The target is a bacterial CMP/dCMP-type deaminase domain-containing protein: MYLTDSFFMQAAYKQAICAYNQNEVPVGAVIIAPDGAIVAQAYNMVEQTNNPFAHAEMLAIEAAASSIGDWRLQGYSIYVTLEPCALCMQAIIRSRISTLVFATRSLQEGFSLDRYTTFQLYQIPITIREGCGQRQAAELLRKFFRKKRRDGGKQEDIR

The starting binder is a nanobody: QVQLVESGGGLVQAGDSLRLSCAASGRTFEFATMAWFRQAPGKEREFVAAIWTISGKTYYADSVRGRFTISKDNAKNTVNLRMNSLKSEDTAIYYCAASPGAALPGLRLPKVYEYWGQGTQVTVSS

Predicted structure:
Amino acid sequence: MYLTDSFFMQAAYKQAICAYNQNEVPVGAVIIAPDGAIVAQAYNMVEQTNNPFAHAEMLAIEAAASSIGDWRLQGYSIYVTLEPCALCMQAIIRSRISTLVFATRSLQEGFSLDRYTTFQLYQIPITIREGCGQRQAAELLRKFFRKKRRDGGKQEDIR
Amino acid sequence: QVQLVESGGGLVQAGDSLRLSCAASGRTFEFATMAWFRQAPGKEREFVAAIWTISGKTYYADSVRGRFTISKDNAKNTVNLRMNSLKSEDTAIYYCAASPGAALPGLRLPKVYEYWGQGTQVTVSS
Repeated sequence: MYLTDSFFMQAAYKQAICAYNQNEVPVGAVIIAPDGAIVAQAYNMVEQTNNPFAHAEMLAIEAAASSIGDWRLQGYSIYVTLEPCALCMQAIIRSRISTLVFATRSLQEGFSLDRYTTFQLYQIPITIREGCGQRQAAELLRKFFRKKRRDGGKQEDIR
Repeated sequence: QVQLVESGGGLVQAGDSLRLSCAASGRTFEFATMAWFRQAPGKEREFVAAIWTISGKTYYADSVRGRFTISKDNAKNTVNLRMNSLKSEDTAIYYCAASPGAALPGLRLPKVYEYWGQGTQVTVSS
């Protein structure tokens, strides 16, 4: 476990709380420059924007690329509270992000569930770490879906 | 708890300049996006300008580009809107807004912003 992982994952977790408070699936993400600066922070905004692609990772990548004026994020790291889905994982790869750290696995939609994905074909040179902040992230997700069940929310609309 | 308070509004003549300020208590530098919107009588609230607070990158509505400048002041914990070459069409209530996350696809949409000030009146007479 890298000592700086806890610091950056806590920043992503604060974004996840923002999503929770907006009745969004509570996922947060931050992007870190090679010098350690936070260059983007975002949370899930699918319902707020009526955009199925407005995941925390997608919004963070777009904000980082826009801020530096370059789509190439080589040397950058992304911290996200939930294992990226296949779509977001492809976006991470296409943006050339060097490191992915995620807190908790997505048992239904995580990128690792698809054993025949592009990741197997490309031999992608990305460092992946998991588990930092897992308990907090998992608890927030469980709390969100319990709230949705009490309010009559759909179970199939899990990110 | 976050509060946003606008100041600097007033009555001016066409061609004048005016500077609006938005003071935020709490976590101003943790907001990813801050913006100004305006609402003229009988019209919907419309986007004016936004700033990505970490990088300082700015975005403008076409109607104000080149005349208005959004900036942040870290020392005073404020976000400012300098308005030059004011026109009667700029008359409106101006609102400061903030979001904790990046909202670039939706930065022009009021519903993306969770925190709002109460507004400051800008009136431009011809």

The site centers on a target strand running from Val39 to Tyr43, flanked by the loop residues Ile38 and Met45. Surrounding helices supply, among others, Gln15, Cys18, Gln22, Gln48, Thr49, Glu62 and Ser67. Numbering is sequential along each chain, and every change is made to the binder. All structures and binding effects here are computed predictions, not experimental findings.

The first trial makes Ser99Pro and Lys111Arg in CDR3. Ser99 grazes target Tyr43 and Met45, while Lys111 rests on target Gln48 and hydrogen-bonds to its backbone. Does this variant enhance predicted binding? No, it reduces it, and the starting design remains the current lead. No reliable pose emerges, so contacts cannot explain the loss.

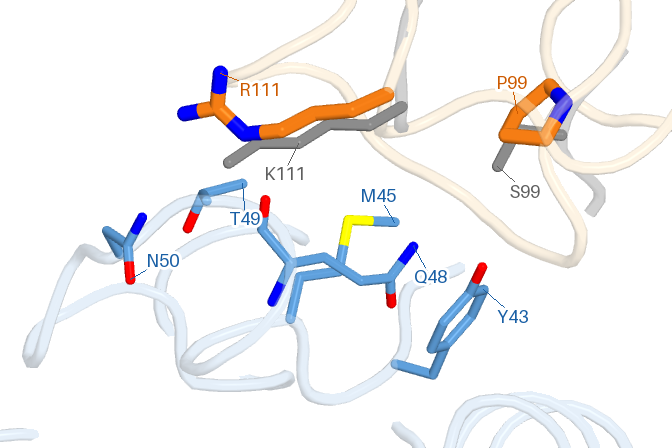
Ser99Pro and Lys111Arg are overlaid on the earlier pose, with old side chains gray, new ones orange and target residues, including Tyr43 and Gln48, blue. Each close-up shows one of several predicted models, with close polar atoms joined by dashes; some don't hold up in repeat predictions, and the text doesn't count them.

What would you expect from Glu30Asn with Ala103Trp? The backbone of Glu30, in CDR1, bonds to target Gln41, and Ala103, in CDR3, lies against target Met45. Predicted binding weakens, and both changes are dropped. The variant cannot be placed with confidence; tryptophan may be too bulky here.

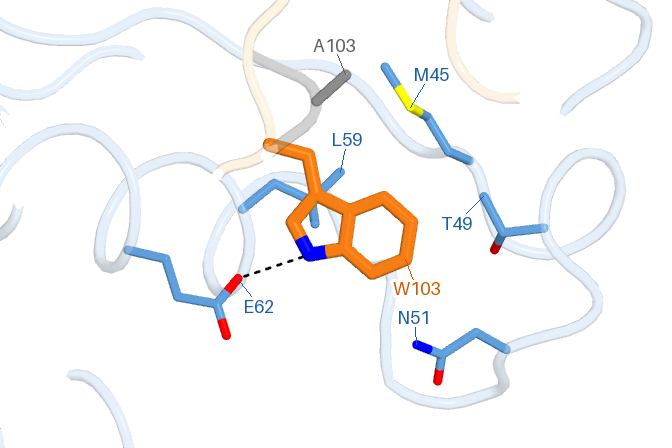
Ala103Trp is shown with target Met45, Thr49 and Leu59.

Would predicted binding be better or worse after Trp52Phe, Ser99Asn and Gly106Leu? Trp52, in CDR2, touches target Ala40 and bonds to target Ser67. In CDR3, Ser99 makes only glancing contact and Gly106 none that lasts. Better, by prediction, and this becomes the current lead. Phe52 meets target Ala63, Asn99 packs against and bonds to target Tyr43, and Leu106 reaches target Thr49. Together these may outweigh the hydrogen bonds lost at binder positions 52 and 111.

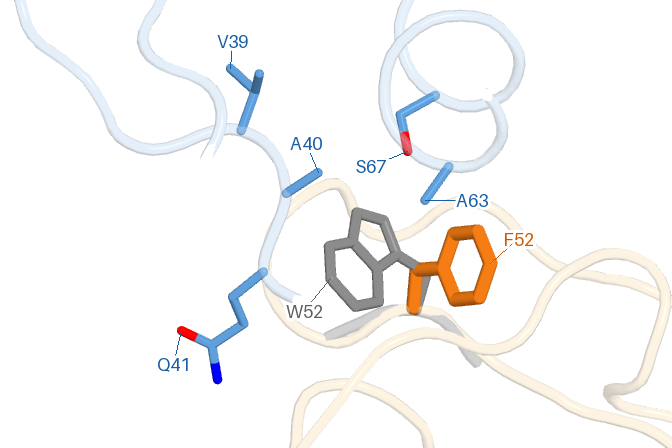
Trp52Phe is shown with target Ala40, Ala63 and Ser67.

In CDR3, Leu104 leans on target Glu62, and Val112 brushes target Met45, Gln48 and Thr49. Does Leu104Ala with Val112Ala enhance modelled binding? Yes, it does, and both are kept. Ala104 still touches target Glu62, Ala112 stays marginal, and binder Lys111 gains a backbone hydrogen bond to target Gln48. Less hydrophobic bulk beside a charged glutamate may help, though neither change is isolated.

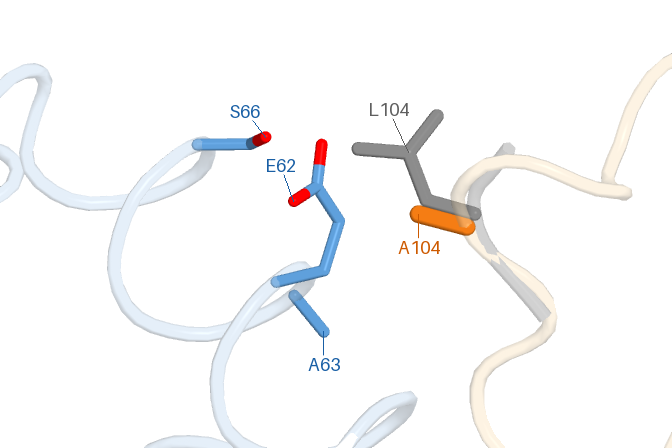
Leu104Ala is shown with target Glu62, Ala63 and Ser66.

Pro105, in CDR3, now sits against target Glu62. What would you expect Pro105Ser to do to binding, if anything? It is predicted to strengthen it, and serine joins the current lead. Ser105 hydrogen-bonds to that glutamate, and binder Glu30 and Lys111 pick up contacts with target Gln41 and Thr49. The likely reason is that serine offers a carboxylate both a hydroxyl and a backbone NH, while proline has neither.

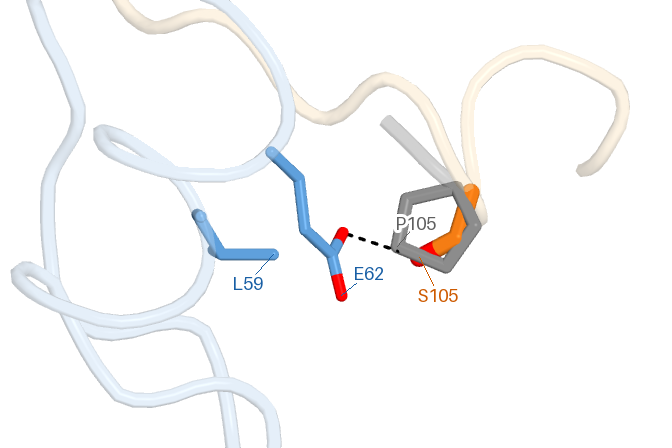
Pro105Ser is shown with target Leu59 and Glu62.

Tyr59, in CDR2, bonds to target Ser66, and Glu114, in CDR3, to target Gln22. Would computed binding be better or worse after Tyr59Thr and Glu114Asp? Worse, as modelled, so the current lead stands. Asp114 bonds instead to target Tyr43 and Gln48, but Thr59 has no stable contact, and binder Phe52 and Ile54 lose some packing. Threonine is probably too short to reach the target.

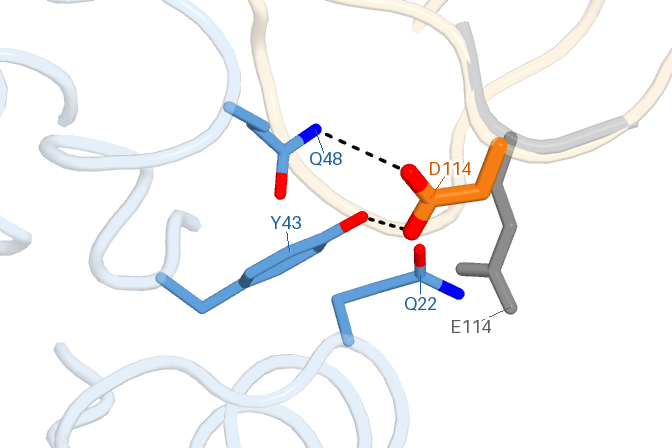
Glu114Asp is shown with target Gln22, Tyr43 and Gln48.

Does the CDR3 pair Gly101Tyr and Ala112Asp enhance predicted binding? Gly101 skims target Gln15 and Gln41 through Tyr43, and Ala112 skims target Met45, Gln48 and Thr49. No, predicted binding falls sharply, and neither is kept. Without a dependable pose the cause is a guess: tyrosine may crowd the strand, or a charge may sit poorly beside methionine.

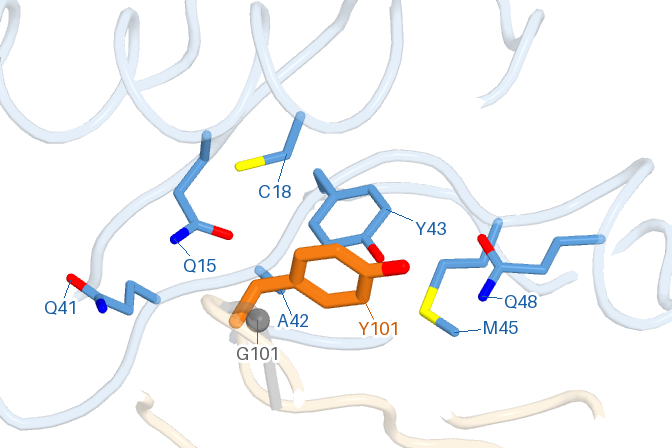
Gly101Tyr is overlaid on the earlier pose with target Gln15, Ala42 and Tyr43.

What would you expect from Gly101Ala alone, at that same lightly touching position? Predicted binding weakens, so glycine stays. The new methyl rests on target Ala42 and Tyr43, but binder Glu30 loses its backbone bond to target Gln41. In this setting, filling a small gap may shift the binder enough to cost a contact elsewhere.

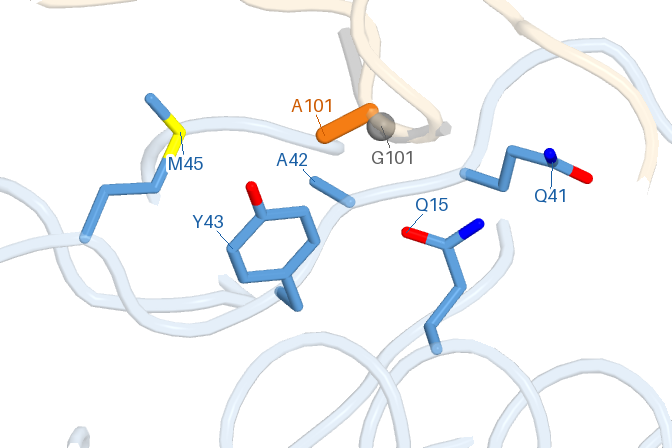
Gly101Ala is shown with target Gln41, Ala42 and Tyr43.

Would the binder be expected to fare better or worse with Tyr59Asn and Ala112Leu? Tyr59 bonds to target Ser66, while Ala112 only just reaches target Met45. Worse, the prediction says, and both are discarded. Leu112 does settle against the methionine, but Asn59 finds no lasting partner, and binder Phe52, Ile54 and Asn99 lose packing. This echoes the trial with Tyr59Thr, suggesting the tyrosine's reach matters, although each trial carries another change.

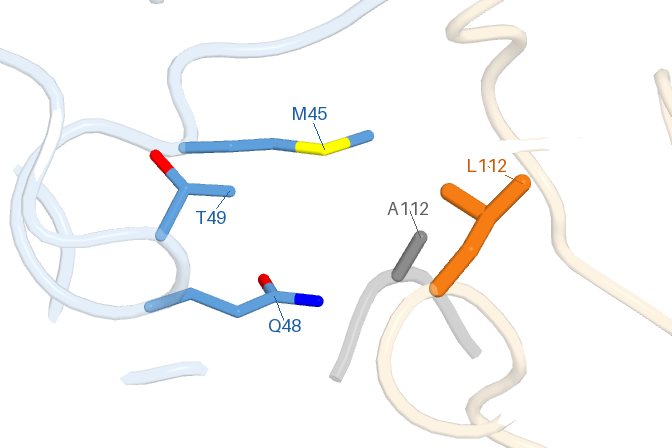
Ala112Leu is shown with target Met45, Gln48 and Thr49.

Does combining Phe31Leu, Ile54Phe and Ser55Thr enhance predicted binding? Phe31, in CDR1, has no persistent contact. In CDR2, Ile54 covers target Ile38, Val39 and Gln41, and Ser55 bonds to target Ser67. Yes, computed binding improves, and all three carry forward. Leu31 remains uninvolved, Phe54 covers the same residues, and Thr55 keeps the bond while also touching target Val39. The ring and extra methyl plausibly cover this hydrophobic patch more fully.

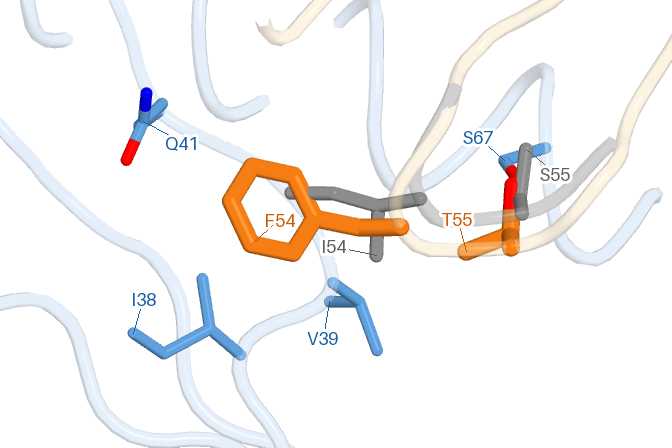
Ile54Phe and Ser55Thr are shown with target Ile38, Val39, Gln41 and Ser67.

What would you expect Pro100Met, Ser105Ala and Lys111Asn to do to binding? Pro100, in CDR3, nestles against target Cys18 and Tyr43, its backbone bonding to target Gln15 and Gln41. Ser105 bonds to target Glu62, and Lys111 contacts target Gln48 and Thr49. Predicted binding weakens greatly, and the current lead holds. Met100 keeps the backbone bonds but loses the tyrosine, Ala105 loses its bonds to the glutamate, and Asn111 leaves the threonine. These losses probably add up, despite a new salt bridge from binder Glu30 to target Lys14.

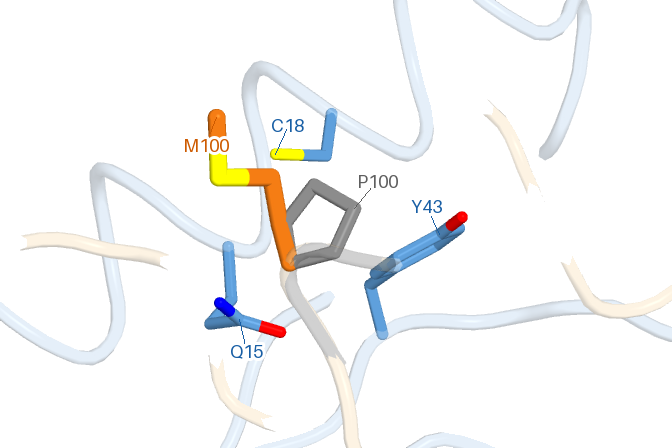
Pro100Met is shown with target Gln15, Cys18 and Tyr43.

Glu30 bonds through its backbone to target Gln41, and Glu114 bonds to target Gln22. Would modelled binding be better or worse after Glu30Asp and Glu114Ala? Neither: it is predicted to be similar, and the current lead is retained. Asp30 preserves the backbone bond, while Ala114 hardly reaches the target. The Glu114 bond thus seems dispensable, perhaps because water competes for it.

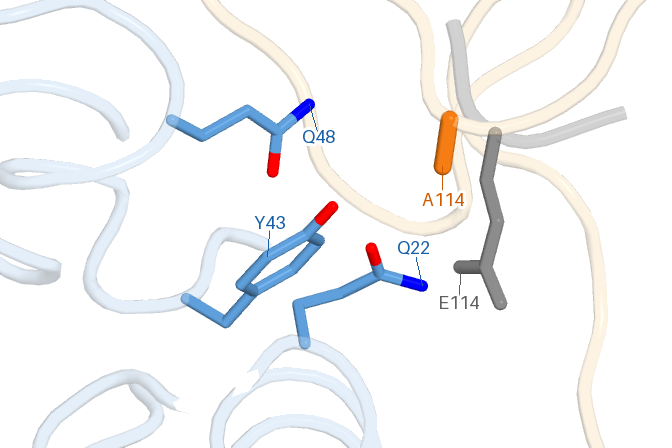
Glu114Ala is shown with target Gln22, Tyr43 and Gln48.

Ala32, in CDR1, rests on target Gln41, Gly101 grazes the strand, and Ala112 grazes target Met45 and Gln48. Do Ala32His, Gly101Leu and Ala112Val enhance predicted binding? No, they greatly reduce it and are set aside. There is no trustworthy pose to inspect. Earlier designs accommodate Val112, so suspicion falls on the added bulk at 32 and 101.

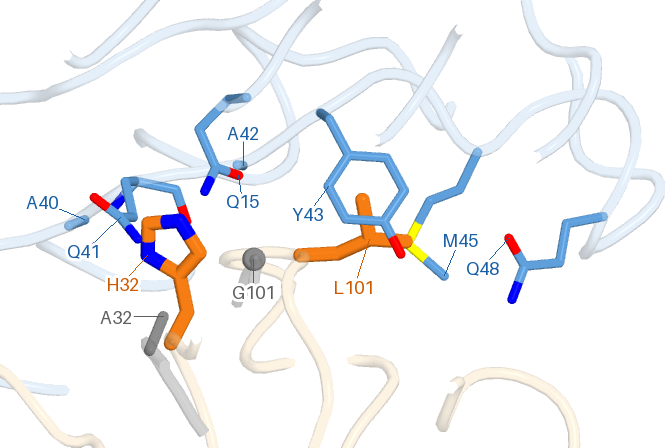
Gly101Leu and Ala32His are overlaid on the earlier pose with target Ala40 through Tyr43.

What would you expect from Gly101Ala with Glu114Ala, replacing the glycine beside the strand and the glutamate bonded to target Gln22? Probably little: predicted binding is about the same, and neither is adopted. Ala101 meets target Ala42 and Tyr43, Ala114 gives up the bond, and binder Leu106 reaches target Leu59. Gains and losses may cancel.

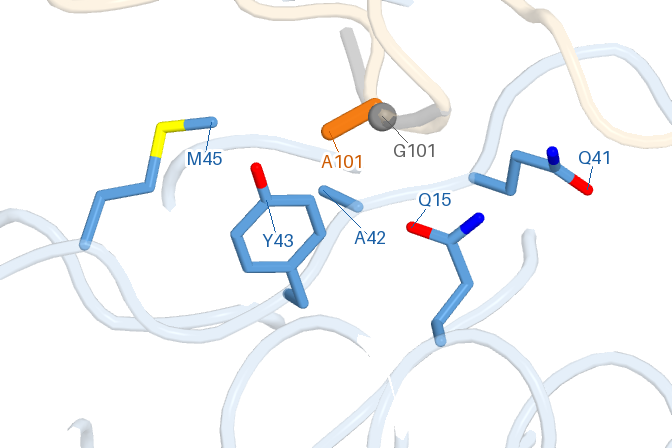
Gly101Ala is shown with target Gln15, Ala42 and Tyr43.

Would predicted binding be better or worse after Phe54Ser and Pro100Gly? Phe54 spans target Ile38, Val39 and Gln41, while Pro100 fits against target Cys18 and Tyr43 and bonds to target Gln15 and Gln41. Far worse, as modelled, and the current lead is unchanged. Ser54 trades the ring's packing for a bond to the backbone of target Val39, and Gly100 keeps only the bond to target Gln15. Both patches probably suffer from losing their nonpolar cover, and glycine may also loosen CDR3.

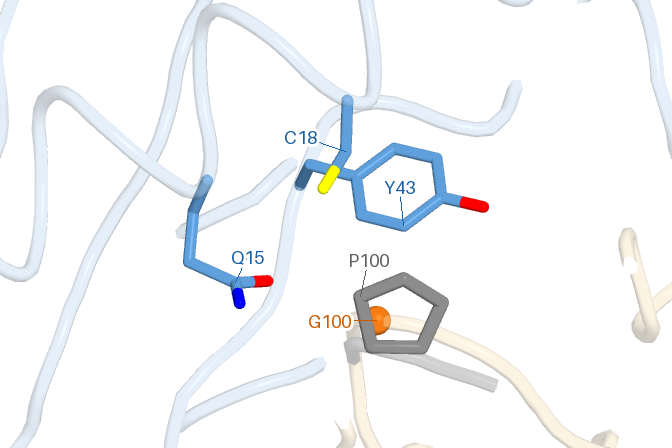
Pro100Gly is shown with target Gln15, Cys18 and Tyr43.

Gly101 merely brushes the target strand, and Ala112 does the same to target Met45 and Gln48. Does Gly101Ala with Ala112Phe enhance predicted binding? Yes, it does, and both enter the current lead. Ala101 again meets target Ala42 and Tyr43, Phe112 lies against target Met45, and binder Glu114 adds a bond to target Tyr43. Aromatic rings pair well with methionine, a plausible source of the gain. Still, Phe112 is not tested alone, and Ala101, unfavorable alone in an earlier design, may depend on context.

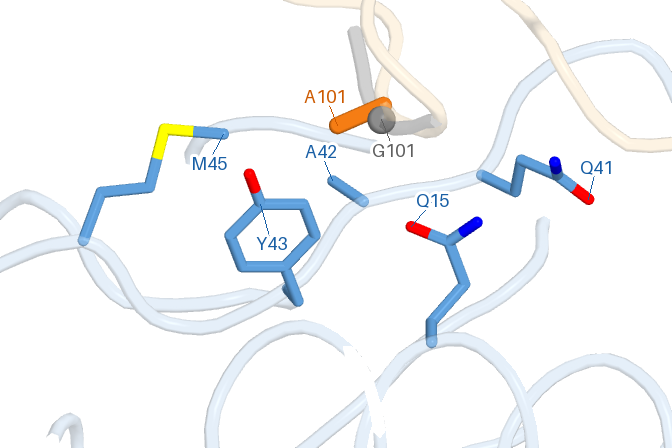
Gly101Ala is shown with target Ala42, Tyr43 and Met45.

What would you expect Ala32Gln to do, given that this CDR1 alanine rests on target Gln41? It weakens predicted binding, so alanine stays. Gln32 bonds to the target backbone at Val39 and Gln41 and lies against target Ala40 and Gln41, but binder Phe54 loses its contact with target Val39. The longer side chain may disturb its neighbor, and the new bonds may not repay the cost of stripping water from an amide.

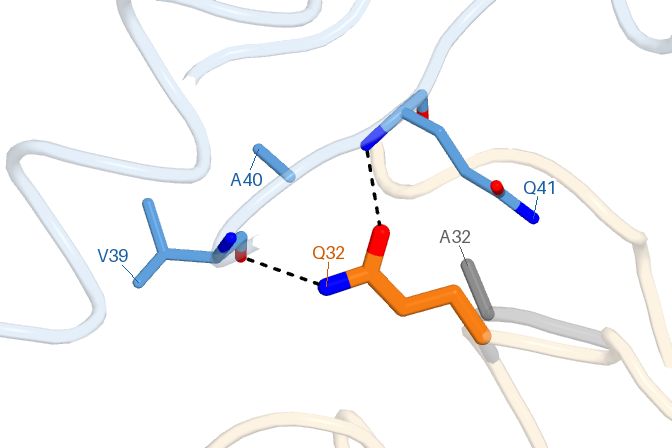
Ala32Gln is shown with target Val39, Ala40 and Gln41.

Would computed binding be better or worse after Phe54Asn, Ala102Pro and Ser105His? Phe54 covers the patch around target Val39, Ala102, in CDR3, bonds backbone to backbone with target Gln41, and Ser105 bonds to target Glu62. Far worse, by prediction, and none is kept. The pose is too uncertain to assign blame. Proline lacks a backbone NH and may break the pairing with the strand, while asparagine offers less nonpolar surface and histidine may not fit where serine does.

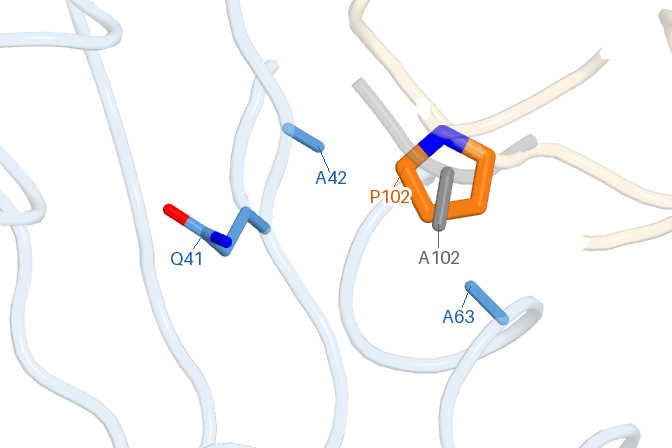
Ala102Pro is shown with target Gln41, Ala42 and Ala63.

The best design overall is the lead reached with Gly101Ala and Ala112Phe: QVQLVESGGGLVQAGDSLRLSCAASGRTFELATMAWFRQAPGKEREFVAAIFTFTGKTYYADSVRGRFTISKDNAKNTVNLRMNSLKSEDTAIYYCAANPAAAASLLRLPKFYEYWGQGTQVTVSS

It also carries Phe31Leu, Trp52Phe, Ile54Phe, Ser55Thr, Ser99Asn, Leu104Ala, Pro105Ser and Gly106Leu. Its predicted binding is far better than that of the starting design, and its interface is modelled with confidence.

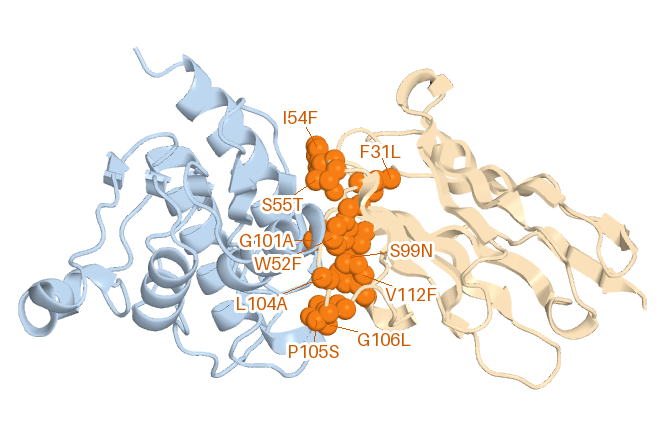
The final complex is shown with the target pale blue, the binder pale orange and the side chains that differ from the start as orange spheres.

The predictions favor a CDR3 that fits closely along the target strand. Binder Pro100 rests against target Cys18 and Tyr43, Asn99 bonds to the same tyrosine, and Ala102 pairs its backbone with target Gln41. Facing target Glu62, they favor a small residue at binder position 104 and a hydrogen-bonding serine at 105, the only gain traced to a single change.

Around this core, the favored designs place nonpolar side chains on the target: Phe54 over target Ile38 and Val39, Phe52 by target Ala63, Leu106 by target Thr49 and Phe112 against target Met45. Hydroxyls on binder Thr55 and Tyr59 reach target Ser67 and Ser66, whereas binder Glu114 appears optional. Since most changes come in groups, these individual roles are inferences.

The predictions argue against enlarging binder Ala32, going beyond alanine at 101, shortening Tyr59, or giving up the rings at 54 and 100. Variants with proline at 99 or 102, or tryptophan at 103, also fare poorly. As Ala32Gln suggests, an added hydrogen bond may be a poor trade when it disturbs packing that is already in place.